User: The target is a DUF1292 domain-containing protein: MSVSIKEAAMRRDEEGSYVGKTVFELEGHKAGYEINFFSKKGKDWDYSLSFADEPGSEELFLELDARLEEDDELFDLLLDAALDAEQA

The starting binder is a nanobody, numbered sequentially along its chain: QVQLQESGGGLVQAGGSLRLSCAASGRNFSRYGVGWYRQAPGKERELVATISAYRRTHYADSVRGRFTIARDNAKNTVYLQMNSLNPEDTAVYYCNARRYDITTNELYDYWGQGTQVTVSS

Here is the predicted structure of the unmutated complex.
């Protein structure tokens, strides 16, 4: 799996919810990506995908967005990175 | 590193139910995706259901609506509730745990030894 993690973070907001992100690059993609995570209790996770800086190919973005819904290994490694970055 | 032990198999009449358990030993089981696979005699092993580390689930079409996968991380156990069983569900059922570790760039992939499910007509 050809993923490069550039930045990861996780914090608790004022209501105790988890708010995090992972910034990453994929082999074959010129643009970098940011996935943002949200969970009230750390059990069920919502996410959204965006370009990290400059916009890239919309076609590749949509393919990646669809992939995240089905590729649990990719999703899990991106969320793991954010959770591991939470300050103890 | 992770060892898996299946249980809960047995003989059941068509229309019946069984609950399989996959108990894990080892560290970080909660970070593994877990799947149930089955293999009938003379056939290839096929995916039945998966549950990710973050509780996303997927089911084979042949079992959707009849089987439910769930995990209890406090007990290091994943369950497969099998309802409305028919003879075509007869197989050895295997538990699989997988995790890609980005820091070591390794795929960890562990299998149990299997539990027999037999559905009589």
């Amino acid at each position: 799996m050809s993923v490069s993690i550039k930045e990861a973070a996780m914090r608790r907001d004022e209501e105790g919810s988890y708010v995090g992100k992972t910034v990453f690059e994929l082999e074959g993609h010129k643009a970098g990506y940011e996935i943002n995570f949200f969970s009230k209790k750390g059990k069920d996770w919502d996410y959204s995908l965006s370009f990290a800086d400059e916009p890239g190919s919309e076609e590749l973005f949509l393919e990646l967005d669809a992939r995240l819904e089905e590729d649990d290994e990719l999703f899990d490694l991106l969320l793991d990175a954010a959770l591991d970055a939470e300050q103890a | 590193q992770v060892q898996l032990q299946e249980s809960g198999g047995g003989l059941v009449q068509a229309g019946g139910s069984l609950r399989l358990s996959c108990a894990a030993s080892g560290r970080n089981f909660s970070r593994y995706g877990v799947g149930w696979y089955r293999q009938a005699p003379g056939k290839e092993r096929e995916l039945v259901a998966t549950i990710s580390a973050y509780r996303r689930t997927h089911y084979a079409d042949s079992v959707r609506g009849r089987f439910t996968i769930a995990r209890d991380n406090a007990k290091n156990t994943v369950y497969l509730q099998m309802n409305s069983l028919n003879p075509e569900d007869t197989a050895v059922y295997y538990c699989n745990a997988r995790r890609y570790d980005i820091t070591t760039n390794e795929l960890y992939d562990y299998w149990g030894q299997g539990t027999q499910v037999t559905v009589s007509s």

All structures and outcomes here come from computed predictions, not measurements. The first round makes the binder replacement p.Tyr54Leu. What happens?

Expert: Tyr54, in the binder's CDR2 loop, rests against target Trp45, Asp76, Leu79, Asp80 and Leu83, and hydrogen-bonds to Asp80. The replacement is predicted to impair binding severely, and no reliable bound arrangement emerges. Leucine is hydrophobic too, but it probably cannot cover this patch like a broad ring, and it has no hydroxyl to offer the aspartate.

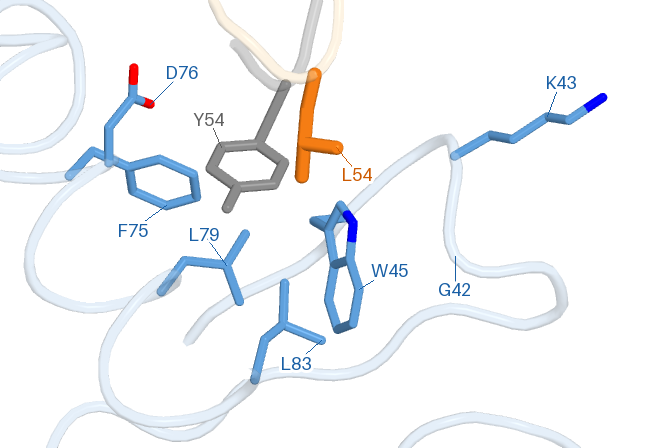
p.Tyr54Leu is overlaid on the earlier pose, with the old side chain gray, the new one orange, and target residues including Trp45, Leu79 and Leu83 blue. Dashes in these pictures mark polar contacts in a single prediction; the discussion ignores those that don't recur across predictions.

User: What about p.Ser52Asn?

Expert: Binder Ser52, also in CDR2, sits against Asp72 on a target helix. This variant scores far below the starting design and cannot be placed on the target with confidence. Both side chains are polar, so the likely problem is that asparagine needs more room.

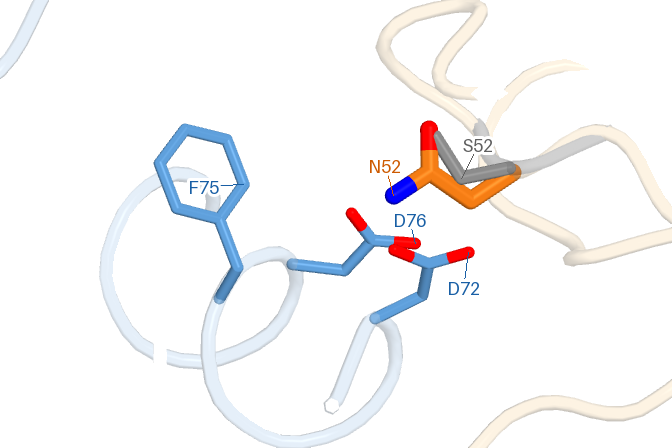
p.Ser52Asn is superimposed on the earlier pose beside target Asp72, Phe75 and Asp76.

User: How does p.Ser52Asn + p.Tyr54Lys + p.Arg55Gln + p.Asn105Val fare?

Expert: Binder Ser52 and Tyr54 make the contacts just described, Arg55 has no stable partner, and Asn105 in CDR3 only grazes target Met1. The combination is expected to reduce affinity sharply, and its binding geometry is uncertain. It repeats the unfavorable asparagine and removes the aromatic ring, which may be explanation enough. The other two replacements cannot be judged separately.

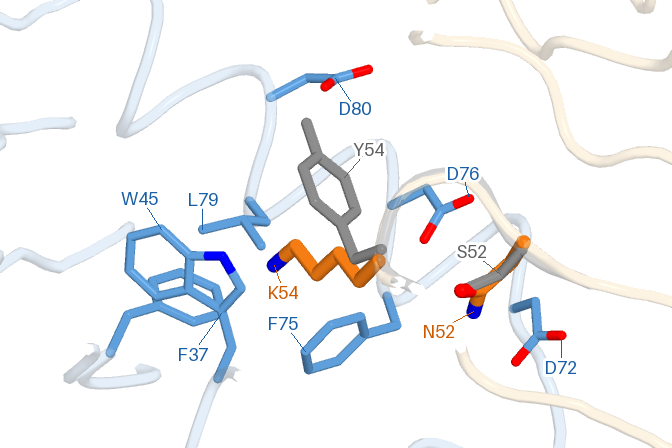
p.Tyr54Lys and p.Ser52Asn are laid onto the earlier pose near target Trp45, Asp72 and Asp80.

User: And p.His58Phe?

Expert: His58 in CDR2 leans on target Glu70 and hydrogen-bonds to target Asp72. Phenylalanine is predicted to be very harmful, so the starting sequence remains the best design so far. No dependable complex is modelled. A ring alone seems insufficient here: the acidic neighbors probably favor a hydrogen-bond donor, which phenylalanine's side chain lacks.

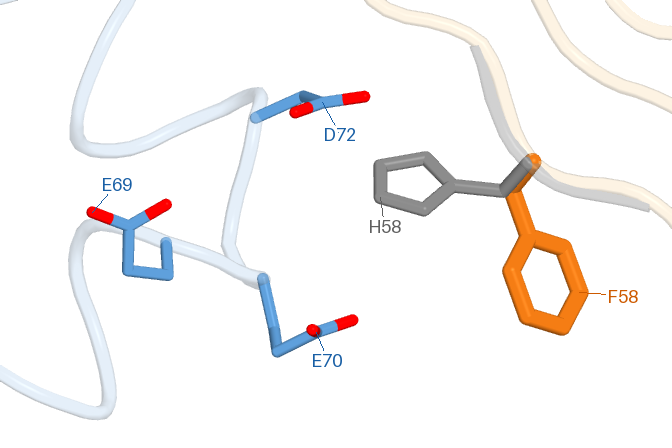
p.His58Phe is overlaid on the earlier pose next to target Glu69, Glu70 and Asp72.

User: The next round is p.Asp101Glu. What does it do?

Expert: Asp101 lies in CDR3 and has no persistent contact with the target. The replacement is predicted to improve binding and is carried forward. Glutamate keeps the negative charge and adds a methylene group, but it finds no steady partner either, so the contacts do not explain the gain.

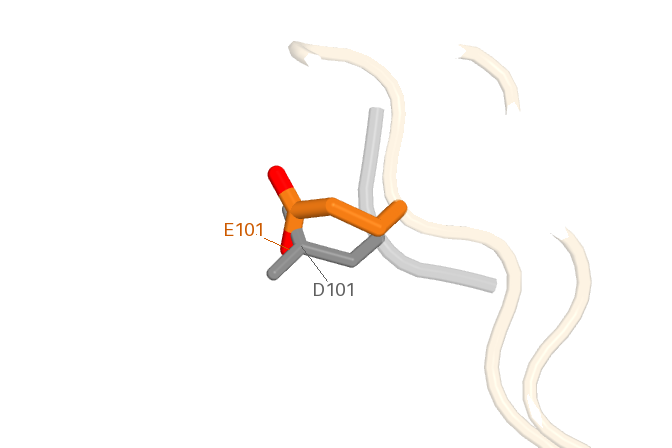
p.Asp101Glu is shown with no target residue close enough to draw.

User: On that background, what comes of p.Arg31Tyr + p.Tyr54His + p.Arg56Tyr + p.Arg98Met?

Expert: Binder Arg31 in CDR1, Arg56 in CDR2 and Arg98 in CDR3 form salt bridges with target Asp84, Asp72 and Glu73, respectively. Arg56 also hydrogen-bonds to the target backbone at Leu68 and Glu69 and lies against Glu69 and Phe75, while binder Tyr54 occupies its usual patch. The variant underperforms badly in silico.

The nanobody adopts a different pose. Its Tyr31 has no lasting contact, His54 touches target Asp80 and Leu83 and hydrogen-bonds to Asp84, Tyr56 moves to target Gly42, Lys43 and Trp45, and Met98 meets target Glu73 and Leu77. Removing three positive charges opposite an acidic surface plausibly undermines the original fit, though no single replacement can be blamed.

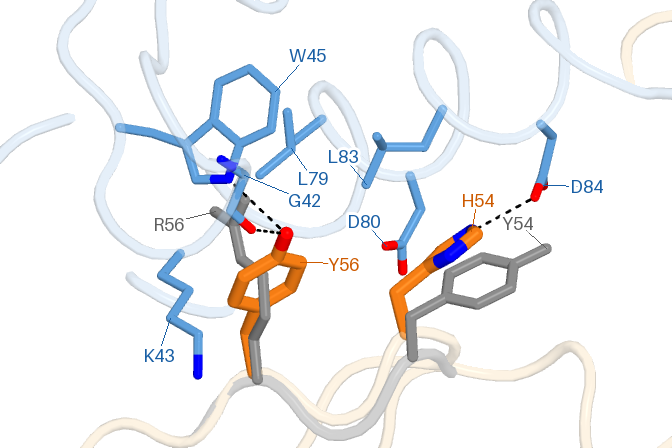
p.Arg56Tyr and p.Tyr54His appear near target Gly42, Trp45, Leu83 and Asp84, with the old binder laid onto the new pose.

User: What is the prediction for p.Ser52Gly?

Expert: Binder Ser52 still lies against target Asp72. Glycine is expected to enhance affinity, and it joins Glu101 in the best design so far. The Gly52 backbone hydrogen-bonds to target Asp72 and binder Ala53 settles against target Asp76, although binder Arg56 loses its bond to the backbone of target Glu69. Removing the side chain probably lets the loop approach more closely, which also fits the result with the larger asparagine.

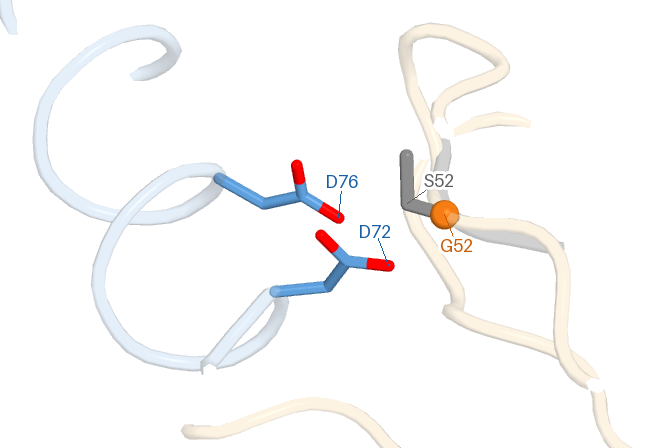
p.Ser52Gly is shown with target Asp72 and Asp76.

User: How about p.Ile102Thr?

Expert: Ile102 in CDR3 touches Val3 on a target strand. Threonine is predicted to be harmless but brings no advantage, so it is not kept. It contacts target Leu77 instead, and binder Tyr54 loses touch with target Trp45. The site seems to tolerate a smaller, more polar branched residue.

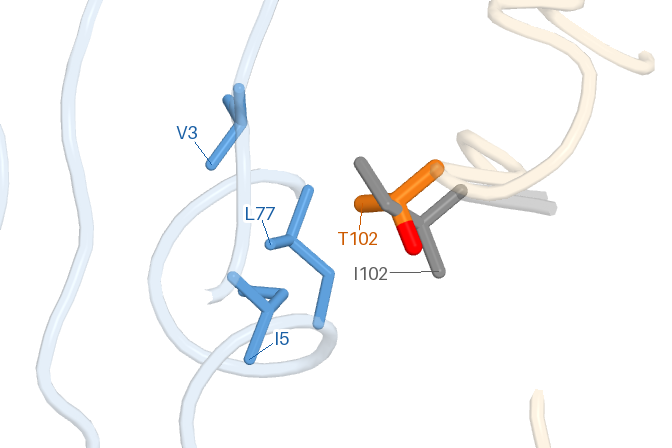
p.Ile102Thr is shown among target Val3, Ile5 and Leu77.

User: What happens with p.Thr50Leu + p.Tyr54Phe + p.His58Ala + p.Asn105Trp?

Expert: Binder Thr50 brushes target Asp72, Tyr54 covers its patch and bonds to target Asp80, His58 rests on target Glu70, and Asn105 has no regular partner. This set scores far below the best design so far and yields no trustworthy pose. Losing the tyrosine hydroxyl or the histidine ring could be responsible, as could the added bulk at the other two positions.

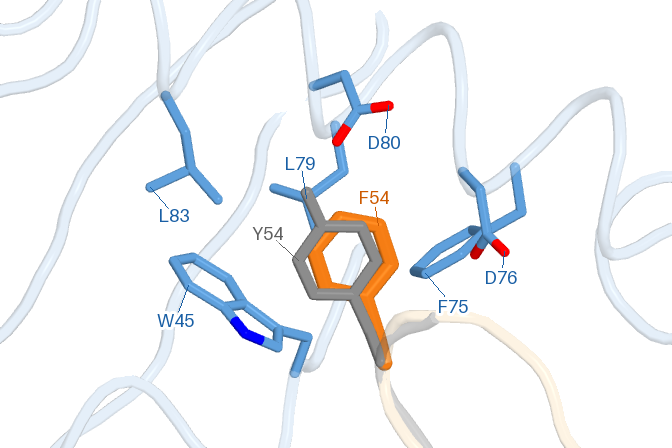
p.Tyr54Phe is superimposed on the earlier pose near target Trp45, Leu79, Asp80 and Leu83.

User: And p.His58Lys + p.Tyr100Leu + p.Thr103Ser + p.Asn105Gly?

Expert: Binder His58 touches target Glu70, while Tyr100 in CDR3 hydrogen-bonds to the backbone of target Met1 and lies on target Leu77. Binder Thr103 and Asn105 make no consistent contacts. Together, the replacements are predicted to impair binding and are dropped.

Lys58 keeps the Glu70 contact, bonds to the backbone of target Glu69 and forms a salt bridge with target Asp72. Leu100 nestles against target Glu73, Leu74 and Leu77, Ser103 stays unengaged, and Gly105 skims target Met1. However, the tyrosine's hydrogen bond is gone, binder Arg98 trades its salt bridge with target Glu73 for simple packing, and contacts with target Trp45 and Val3 lapse. Those losses may outweigh the gains.

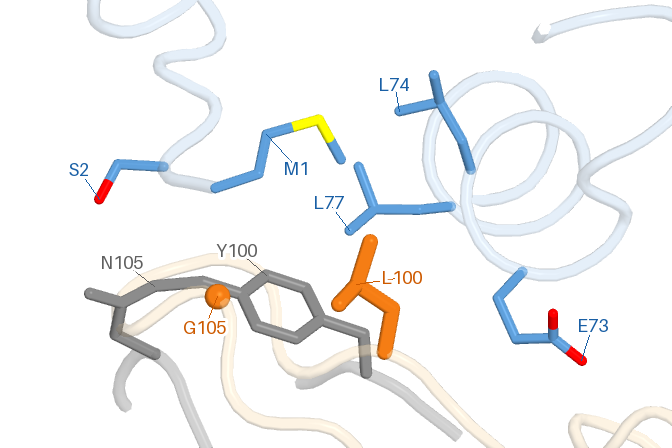
p.Tyr100Leu and p.Asn105Gly are shown with target Met1, Glu73, Leu74 and Leu77.

User: What does p.Thr103Asp do?

Expert: Binder Thr103 has no stable hold on the target. The variant scores about level with the best design so far and is not adopted. Aspartate finds no partner either, which probably explains why the added charge matters little in this setting.

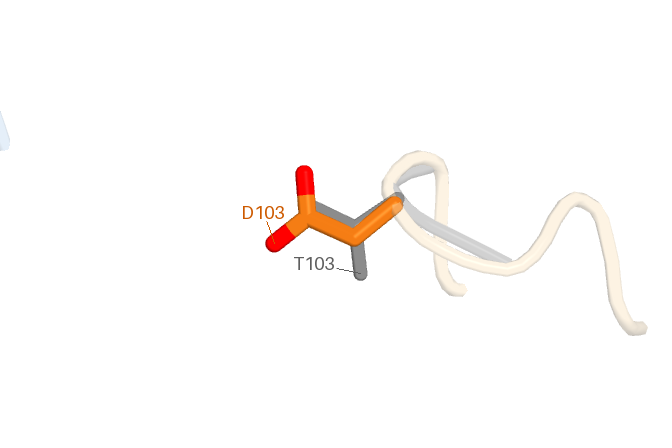
p.Thr103Asp appears with no target residue near enough to include.

User: How does p.Arg31Leu + p.Ala53Glu + p.Tyr54Phe + p.Ile102Val compare?

Expert: Binder Arg31 pairs with target Asp84, Ala53 touches target Asp76 and bonds to it through its own backbone, Tyr54 bonds to target Asp80, and Ile102 meets target Val3. The combination is expected to reduce affinity greatly, and the nanobody's placement becomes unclear. Removing a positive charge and adding a negative one beside an acidic helix is a plausible cause. The missing tyrosine hydroxyl may contribute, but again it is not tested alone.

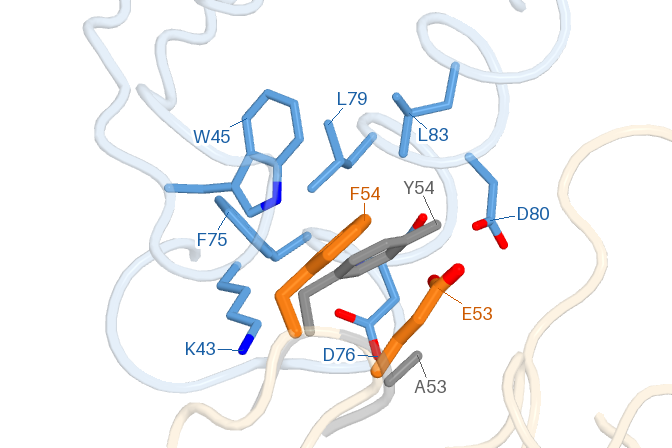
p.Tyr54Phe and p.Ala53Glu are laid onto the earlier pose near target Trp45, Asp76 and Asp80.

User: What about p.Asn105His?

Expert: Binder Asn105 makes no sustained contact. Histidine is expected to leave affinity about the same, so asparagine stays. The new ring also fails to engage the target, which may be why it makes little difference. Binder Tyr54 loses its contact with target Trp45 at no evident cost.

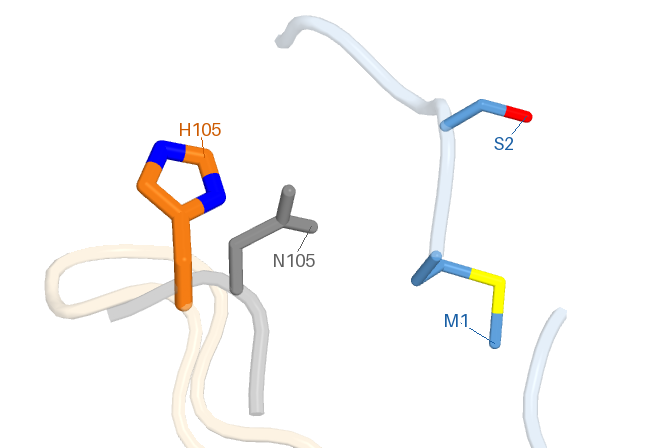
p.Asn105His is shown near target Met1 and Ser2.

User: This round combines p.Tyr100Arg + p.Thr103Asp + p.Asn105Val + p.Leu107Met. What is the result?

Expert: All four lie in CDR3. Tyr100 bonds to the backbone of target Met1 and touches target Leu77, Thr103 and Asn105 are unengaged, and Leu107 just reaches target Glu73. The variant outperforms the best design so far in silico and takes its place.

Arg100 keeps both of the tyrosine's contacts, lies along target Glu73 and gains a salt bridge with target Asp71, despite the like charge of target Arg67 nearby. Asp103 forms a backbone-to-backbone hydrogen bond with target Val3, Val105 rests on target Met1, and Met107 on target Glu73. Binder Ile102 shifts from target Val3 to Ile5 and Leu77, while binder Arg98 touches target Glu73 without its former salt bridge. The loop appears to reseat against the target's N-terminal segment. No replacement earns the credit alone, and Asp103 by itself makes no clear difference.

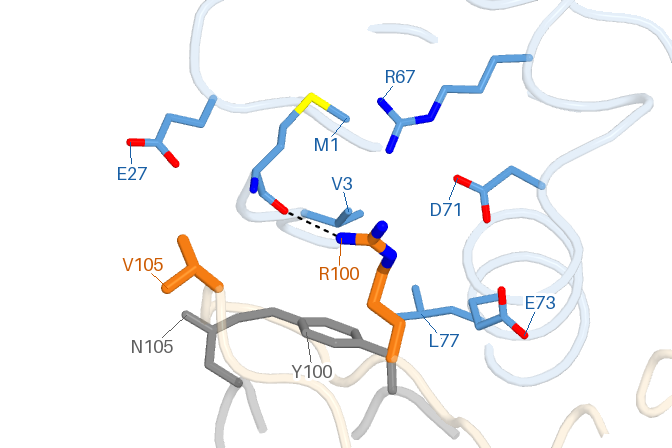
p.Tyr100Arg and p.Asn105Val are shown with target Met1, Val3, Arg67, Asp71 and Glu73.

User: From there, what does p.Asp103Ser change?

Expert: Binder Asp103 now pairs its backbone with that of target Val3. Serine is predicted to be very harmful, so aspartate is retained. Ser103 has no steady contact, and the links from binder Gly52, Arg100 and Val105 to target Asp72, Asp71 and Met1, respectively, disappear too. Serine has the same backbone groups, so aspartate probably acts indirectly, supporting a loop shape available only with the remodelled CDR3.

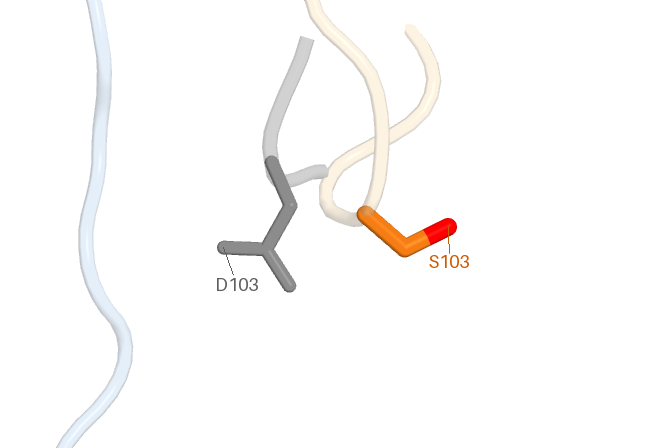
p.Asp103Ser is shown with the old binder laid onto the new pose and no target residue within drawing range.

User: And p.Ala53Val?

Expert: Binder Ala53 sits against target Asp76 and gives it a backbone hydrogen bond. The valine variant scores below the best design so far and is set aside. Both interactions survive, so the contacts do not account for the drop. A branched side chain may simply fit less comfortably so close to the helix.

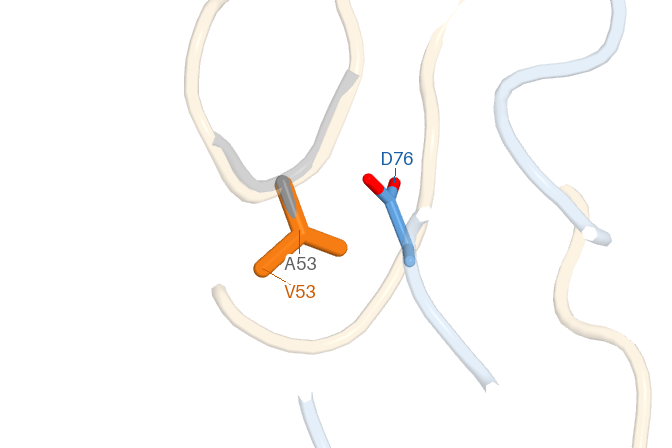
p.Ala53Val is shown beside target Asp76.

User: Which design is best overall?

Expert: It carries p.Ser52Gly + p.Tyr100Arg + p.Asp101Glu + p.Thr103Asp + p.Asn105Val + p.Leu107Met, scores far above the start and has a confidently predicted interface: QVQLQESGGGLVQAGGSLRLSCAASGRNFSRYGVGWYRQAPGKERELVATIGAYRRTHYADSVRGRFTIARDNAKNTVYLQMNSLNPEDTAVYYCNARRREIDTVEMYDYWGQGTQVTVSS

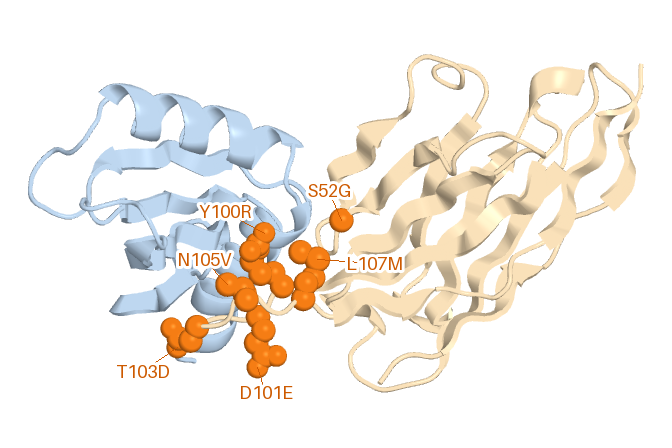
The whole complex shows the target in pale blue and the binder in pale orange, with side chains that differ from the start as orange spheres.

User: What does this target want from a binder?

Expert: The predictions favor positive charges and hydrogen-bond donors facing its acidic surface: binder Arg31, Arg56 and Arg100 opposite target Asp84, Asp72 and Asp71, and binder His58 beside target Glu70 and Asp72. In CDR2, they favor tiny residues, Gly52 and Ala53, followed by Tyr54, whose ring covers the patch around target Leu79 and Leu83 while it bonds to target Asp80.

In CDR3, they favor Arg100, Asp103, Val105 and Met107 as a set, combining backbone bonds to the target's N-terminal segment with side-chain packing. Binder Glu101 is preferred for reasons the contacts do not reveal, and position 102 accepts isoleucine or threonine, at least in the earlier loop.

The changes to avoid in the binder, by these predictions, are extra bulk at 52 or 53, replacing Tyr54, a nonpolar ring at 58, and serine at 103 in the remodelled loop. Combinations that strip away interface arginines also fare poorly.